# Nanobody design review: LolD

The target is the bacterial lipoprotein-releasing system ATP-binding protein LolD.

Target sequence: MSEPALELRDIHKGYNHGTPKEVQVLRGVSLRVAQGEVVSMVAPSGAGKSTLLHIAGLLDSADEGRVILGGEDMTDLGDRRRTRARRDHVGFIYQFHHLLPEFTAEENIILPQLAAGTSQAEAARRARNLLEIVGVGHRADHRPSALSGGEQQRVAFCRALANEPRVLLADEPTGNLDPGTSETVFGALMDLVRETGLSALIATHNLELAARMDRSLRLTEGRFA

Starting nanobody (VHH), numbered sequentially along the chain: DVQLVESGGGLVQPGGSLRLSCAASGFTLEKQLNSWFRQAPGKEREFIGAIIESFGLQYYADSEKGRFTISRDNSKNTLYLQMNSLRPEDTAVYYCAARDLEELFFGFDPLYWGQGTLVTVSS

Co-folded model of the target and the binder:
Amino acid sequence: MSEPALELRDIHKGYNHGTPKEVQVLRGVSLRVAQGEVVSMVAPSGAGKSTLLHIAGLLDSADEGRVILGGEDMTDLGDRRRTRARRDHVGFIYQFHHLLPEFTAEENIILPQLAAGTSQAEAARRARNLLEIVGVGHRADHRPSALSGGEQQRVAFCRALANEPRVLLADEPTGNLDPGTSETVFGALMDLVRETGLSALIATHNLELAARMDRSLRLTEGRFA
Amino acid sequence: DVQLVESGGGLVQPGGSLRLSCAASGFTLEKQLNSWFRQAPGKEREFIGAIIESFGLQYYADSEKGRFTISRDNSKNTLYLQMNSLRPEDTAVYYCAARDLEELFFGFDPLYWGQGTLVTVSS
Repeated sequence: MSEPALELRDIHKGYNHGTPKEVQVLRGVSLRVAQGEVVSMVAPSGAGKSTLLHIAGLLDSADEGRVILGGEDMTDLGDRRRTRARRDHVGFIYQFHHLLPEFTAEENIILPQLAAGTSQAEAARRARNLLEIVGVGHRADHRPSALSGGEQQRVAFCRALANEPRVLLADEPTGNLDPGTSETVFGALMDLVRETGLSALIATHNLELAARMDRSLRLTEGRFA
Repeated sequence: DVQLVESGGGLVQPGGSLRLSCAASGFTLEKQLNSWFRQAPGKEREFIGAIIESFGLQYYADSEKGRFTISRDNSKNTLYLQMNSLRPEDTAVYYCAARDLEELFFGFDPLYWGQGTLVTVSS
């Protein structure tokens, strides 16, 4: 049996322990994402979606449980090793793109590859290929200010995949776009994920988009249903 | 504390040269994306160029190619901007900036700025 791309085992997480603002957000959550599998996570606002994704992406630590990426247990890594593991294993897409405004679309995708040690020539070829997949190749030399919001988000998708992560984690990747633009941009994300064979966990409240993925998990009050 | 301090600004005649420095404390420039920006009176802040950690690769805005050179001295933890053939339109406040390349794309991207150094180019 192949190792899952992502496995969470019995994840608990709360905040502000020992203070009047203490809150328990995740209450024993387990999930697995198989290699090449695209999983949606459907949940109401405040159910813990972002917290779960941040723990899975090594952006935050759980109070209890295990985080396993590609068969490697990442739960107890120190800060330096967590940063390296994120770089090597995780692609993360946010609702807001955060493109670097001083760099072109292509350069925004090149930079994370240079940081990982990829040659400039190879990084540029990969950036162009990714942009073609999402239908933004003709805007490769434009800065974000010259791109629509939907184009900017598609560039951000390419950037998240630039270092060929083991798993893609997305938190409402089209949540800030109007419905028509959202459909186009989500289609580009699915094209990108399917063409690269990437494993993904995508948090969304949009049931129509969730239905287009391989399966859905429903998160309610810090637990899977 | 993380701090970037620019120096070397001043008054210079057209055609002259000037070398700006940006000293970093509280972190190491070598592991960062290091950039120079400027803001002329009444204009938006504009990107001049950047140097990238691993190979010292340099990116420049098209308008500045050939006149400005970015370099870094890792032993002094200092970024430099060499400006040649200066023109009155180069008059601006010059800023250095740094970003952590390993954290850049995971929502931990504070862009750190210096306070700026004024360059005036006039006869």

All structures here are predicted, and every binding outcome is computed from them rather than measured.

## Round 1: K31D

K31D reverses a charge in CDR1 and leaves predicted binding essentially unchanged. Neither lysine nor aspartate keeps a contact with LolD, which probably explains the tolerance. A few CDR3 contacts rearrange, and the starting design remains the baseline.

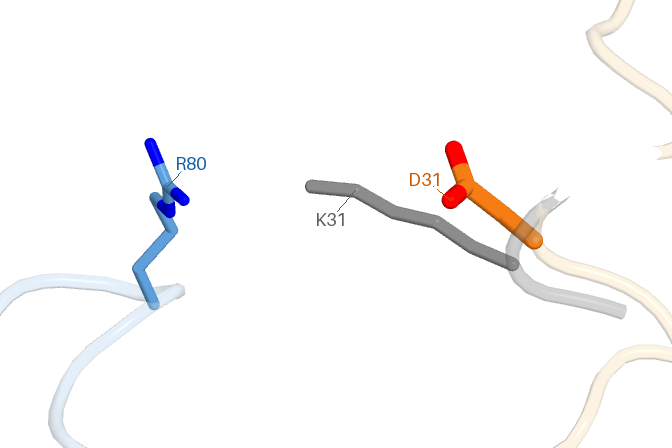
K31D is shown with target Arg80, with the old side chain in gray, the new one in orange and the target in blue. Each close-up shows one of several predicted models, with close polar atoms joined by dashes; a bond that most other predictions lack is treated as absent in the text.

## Round 2: L33G+L57F+E103D

With one mutation in each CDR, L33G+L57F+E103D is computed to be highly unfavorable. In the baseline, binder Leu33 rests on target Phe103, binder Leu57 grazes target Leu114, and binder Glu103 forms a salt bridge with target Arg86.

The variant cannot be placed reliably on LolD, so its contacts are unknown. Lost hydrophobic packing, added bulk or a shorter acidic side chain could each contribute. None of the three is kept.

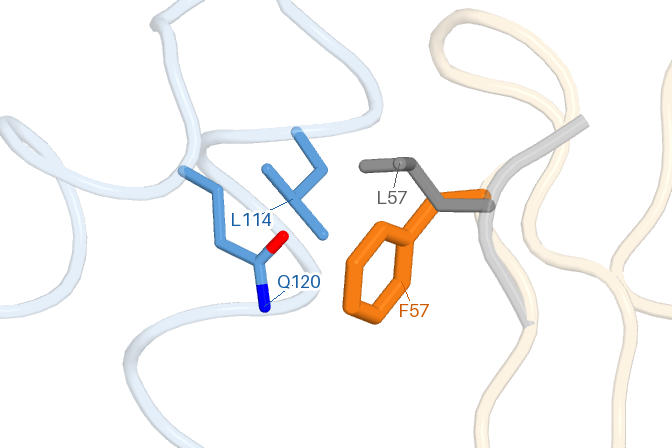
L57F is shown with target Leu114 and Gln120, with the variant superimposed on the baseline pose.

## Round 3: F108Y

F108Y in CDR3 is computed to be neutral. Both rings lie against target Leu59, and the added hydroxyl finds no partner. The baseline keeps Phe108.

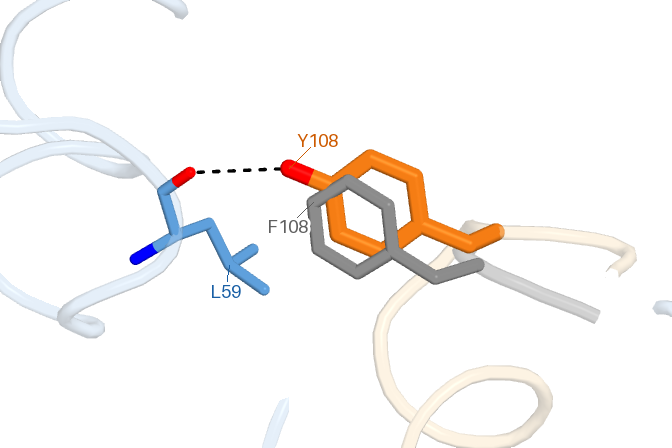
F108Y is shown with target Leu59.

## Round 4: E102T

Predicted binding stays about the same with the CDR3 mutation E102T. The glutamate only brushes target Thr83, whereas threonine sits against target Arg87, and binder Tyr59 picks up target Phe103. The new packing brings no clear benefit, and the mutation is set aside.

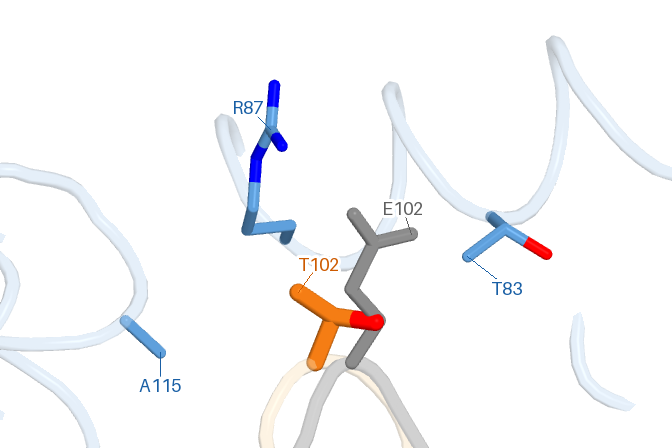
E102T is shown with target Thr83, Arg87 and Ala115.

## Round 5: G107R

G107R in CDR3 is predicted to stabilize the complex. The glycine makes only glancing contact with target Tyr94. The arginine lies near target Arg86, a pairing of like charges that does not explain the improvement.

The benefit may be indirect, since binder Tyr59, Glu103 and Phe105 gain packing against target Phe103, Thr83 and Leu100, respectively. Replacing a flexible glycine could favor a loop shape that seats these residues better. G107R enters the baseline.

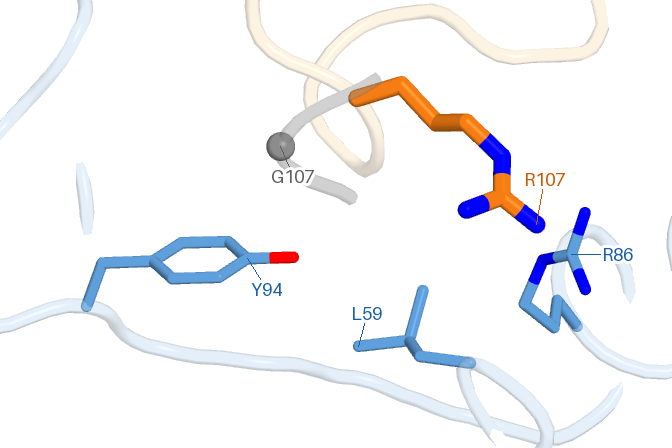
G107R is shown with target Leu59, Arg86 and Tyr94.

## Round 6: F105Q

Predicted binding is stronger with F105Q, also in CDR3. The phenylalanine lies against target Leu100, Pro112 and Arg159. Glutamine keeps the Pro112 contact and forms hydrogen bonds to the backbone of target Arg159 and to target Asn163. Its amide appears to satisfy polar groups that a phenyl ring cannot.

Nearby, binder Glu102 gains packing against target Arg87, as does binder Phe108 against target Arg159. Binder Arg107 also no longer sits close to target Arg86. F105Q is carried forward with G107R.

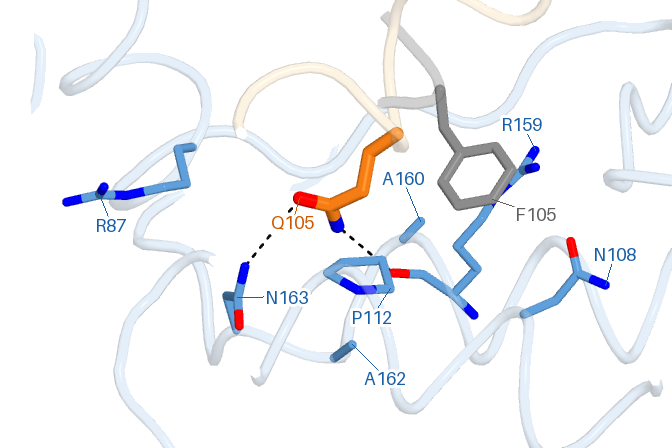
F105Q is shown among target residues including Pro112, Arg159 and Asn163.

## Round 7: E102D

E102D shortens a CDR3 acid with no appreciable effect on predicted binding. In this baseline, binder Glu102 forms salt bridges with target Arg84 and Arg87. Aspartate loses the first but keeps both the bridge and the packing with Arg87, suggesting that Arg84 adds little. The baseline is unchanged.

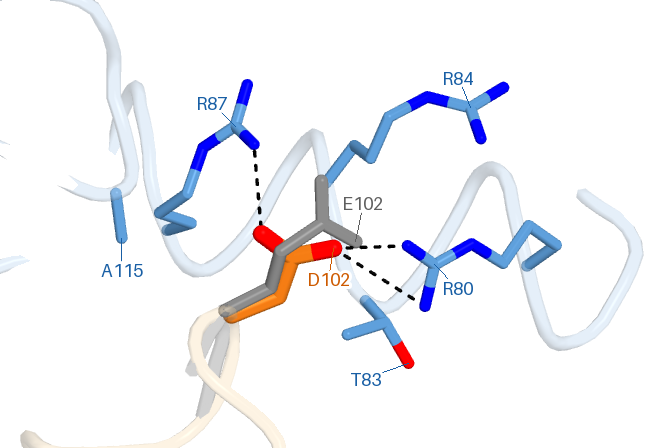
E102D is shown among target residues including Arg84 and Arg87.

## Round 8: F55R+L101D+F108G

F55R+L101D+F108G is predicted to destabilize the complex. In CDR2, Phe55 leans on target Leu114, while its replacement contacts target Gly117 and hydrogen-bonds to its backbone. In CDR3, Asp101 scarcely reaches target Ala115, where leucine fits closely, and Gly108 gives up the ring's contacts with target Tyr94, His98 and Arg159.

The nanobody shifts, and its Tyr59 leaves target Phe103 and Glu107. Removing hydrophobic side chains is a plausible cause, although this round cannot separate the three mutations. All are dropped.

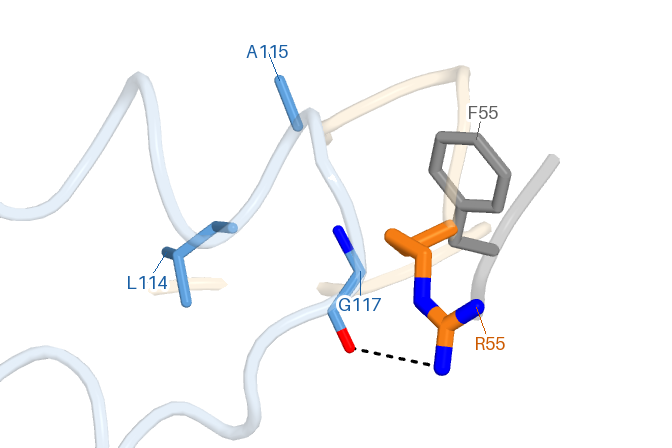
F55R is shown with target Leu114, Ala115 and Gly117, with the baseline binder superimposed on the new pose.

## Round 9: S54R+F55R+E102D

The combination S54R+F55R+E102D is computed to be favorable. Binder position 54 has no lasting target contact before or after, and Arg55 gives up the phenylalanine's contact with target Leu114 without forming another. Binder Asp102 again keeps target Arg87 and loses Arg84.

Elsewhere, binder Ile52, Leu104 and Gln105 gain packing against target Leu114, Pro112 and Arg159, respectively, while binder Leu57 leaves target Gln120. E102D alone is neutral on this baseline, which points to the CDR2 mutations or to a combined effect, perhaps through this repacking. No direct contact by either new arginine accounts for it. All three mutations join the baseline.

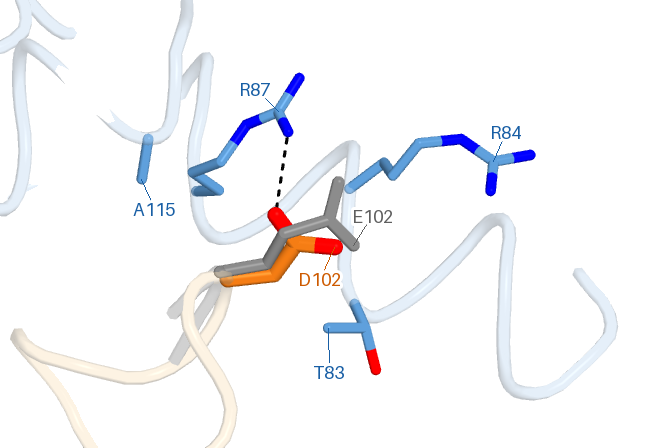
E102D is shown with target Thr83, Arg84, Arg87 and Ala115.

## Round 10: F106E

With F106E in CDR3, predicted binding is much weaker. Binder Phe106 nestles among target Leu59, Arg86, Val90 and Phe92. Glutamate forms a salt bridge with Arg86 but loses that packing, and neighboring binder Gln105 loses its hydrogen bonds and its contact with target Pro112. An ion pair seems a poor substitute for a ring in this mostly hydrophobic site. Phe106 stays.

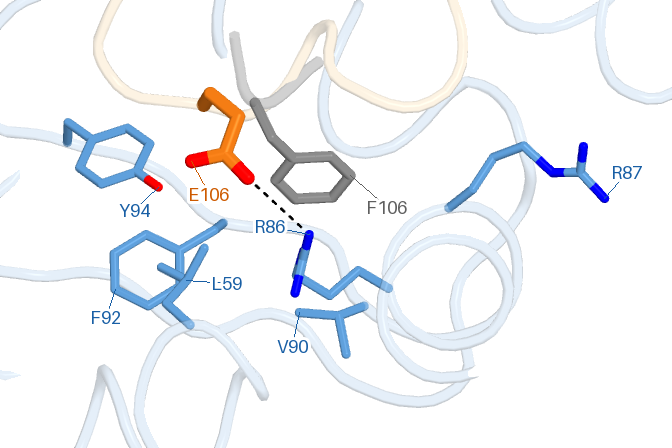
F106E is shown among target residues including Leu59, Arg86, Val90 and Phe92.

## Round 11: F108G

On its own, F108G is computed to be unfavorable. The CDR3 ring lies against target Tyr94, His98 and Arg159, whereas glycine only skims His98. Binder Gln105 also trades its hydrogen bonds and its packing on target Pro112 for a hydrogen bond to the backbone of target Phe92. The ring probably both covers target surface and helps position the loop, and the baseline retains it.

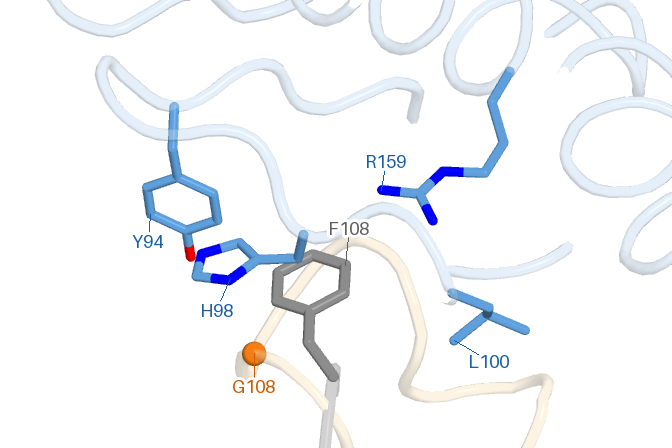
F108G is shown with target Tyr94, His98, Leu100 and Arg159.

## Round 12: L101D

L101D alone is predicted to destabilize the complex severely. The CDR3 leucine packs against target Ala115, which aspartate hardly touches. Placing a carboxylate beside a nonpolar methyl group likely costs hydration with little in return.

The disruption spreads: binder Leu33 and Ala50 lose target Phe103, and binder Phe47 loses target Glu102. New framework contacts, from Phe37 to those same target residues and from Glu44 to target Arg143, do not compensate. Leu101 is retained.

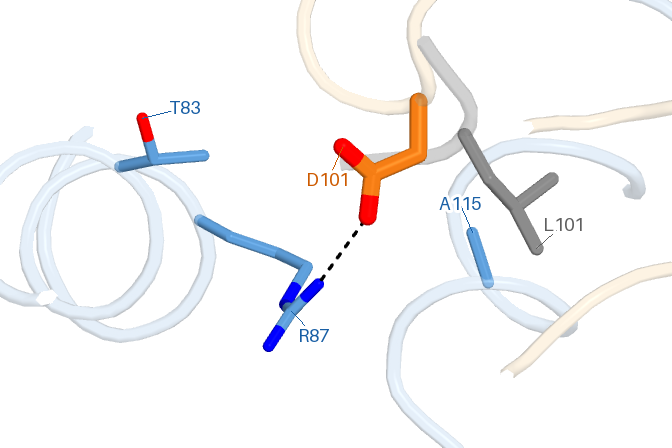
L101D is shown with target Thr83, Arg87 and Ala115.

## Round 13: F108G+D109S+P110F

Predicted binding is far weaker for F108G+D109S+P110F, near the end of CDR3. Glycine again forfeits target Tyr94, His98 and Arg159, while binder positions 109 and 110 have no persistent target contact in either form. The nanobody moves, and its Ala50 and Tyr59 lose target Phe103.

The penalty exceeds that of F108G alone, so one or both added mutations appear to matter, possibly because Pro110 restrains the loop. The baseline stands.

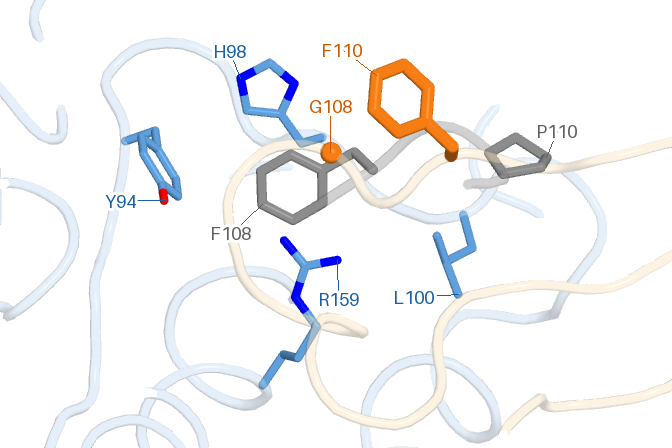
F108G and P110F are shown with target Tyr94, His98, Leu100 and Arg159.

## Round 14: Y59H+E103W+F106E

Y59H+E103W+F106E is computed to be strongly unfavorable. In CDR2, Tyr59 covers target Phe103, Glu107 and Leu111. Histidine instead hydrogen-bonds to target Glu107 and Gln120 and rests against Glu107 and Leu114.

In CDR3, Trp103 exchanges the glutamate's contacts, including the salt bridge to target Arg86, for packing on target Leu100, Leu111, Pro112 and Arg159. Binder Glu106 leaves the hydrophobic site for target Tyr94 and a salt bridge with target Arg159, and the whole pose shifts. F106E is very costly alone and may suffice to explain the result, leaving the other two mutations unresolved. None is adopted.

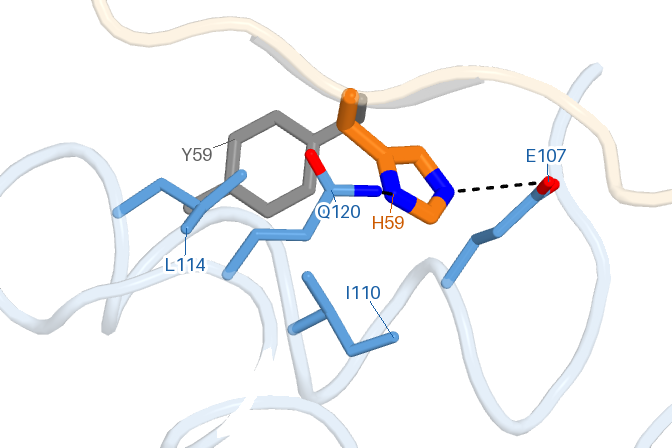
Y59H is shown with target Glu107, Ile110, Leu114 and Gln120, with the baseline binder superimposed on the new pose.

## Final design: S54R+F55R+E102D+F105Q+G107R

The best design is the baseline established in round 9. Its predicted binding is much stronger than that of the starting nanobody, and its interface is modelled with confidence.

Final sequence: DVQLVESGGGLVQPGGSLRLSCAASGFTLEKQLNSWFRQAPGKEREFIGAIIERRGLQYYADSEKGRFTISRDNSKNTLYLQMNSLRPEDTAVYYCAARDLDELQFRFDPLYWGQGTLVTVSS

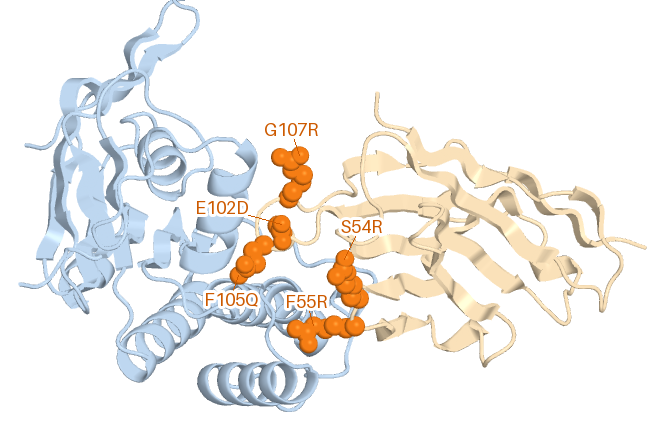
The final complex is shown with LolD in pale blue, the nanobody in pale orange and the mutated side chains as orange spheres.

## What the predictions favor against LolD

The predictions favor a CDR3 with hydrophobic anchors: Leu101 on target Ala115, Phe106 among target Leu59, Val90 and Phe92, and Phe108 against target Tyr94, His98 and Arg159. At binder position 105 they prefer an amide that hydrogen-bonds to target Asn163 and the Arg159 backbone. At 107 they prefer arginine to glycine, apparently for indirect reasons.

Acids at binder positions 102 and 103 pair with target Arg87 and Arg86, respectively, although 102 tolerates substitution. Binder Leu33, Phe47, Ala50 and Tyr59 surround target Phe103, while binder Arg99 and Asp62 form salt bridges with target Glu102 and Arg143. None of those six positions is tested alone, and the arginines at binder 54 and 55 are supported only as a set with E102D.

The models disfavor an acid at binder position 101 or 106 and glycine at 108, especially with D109S+P110F. Where an anchor is removed, new salt bridges or hydrogen bonds do not restore predicted binding in any variant tried.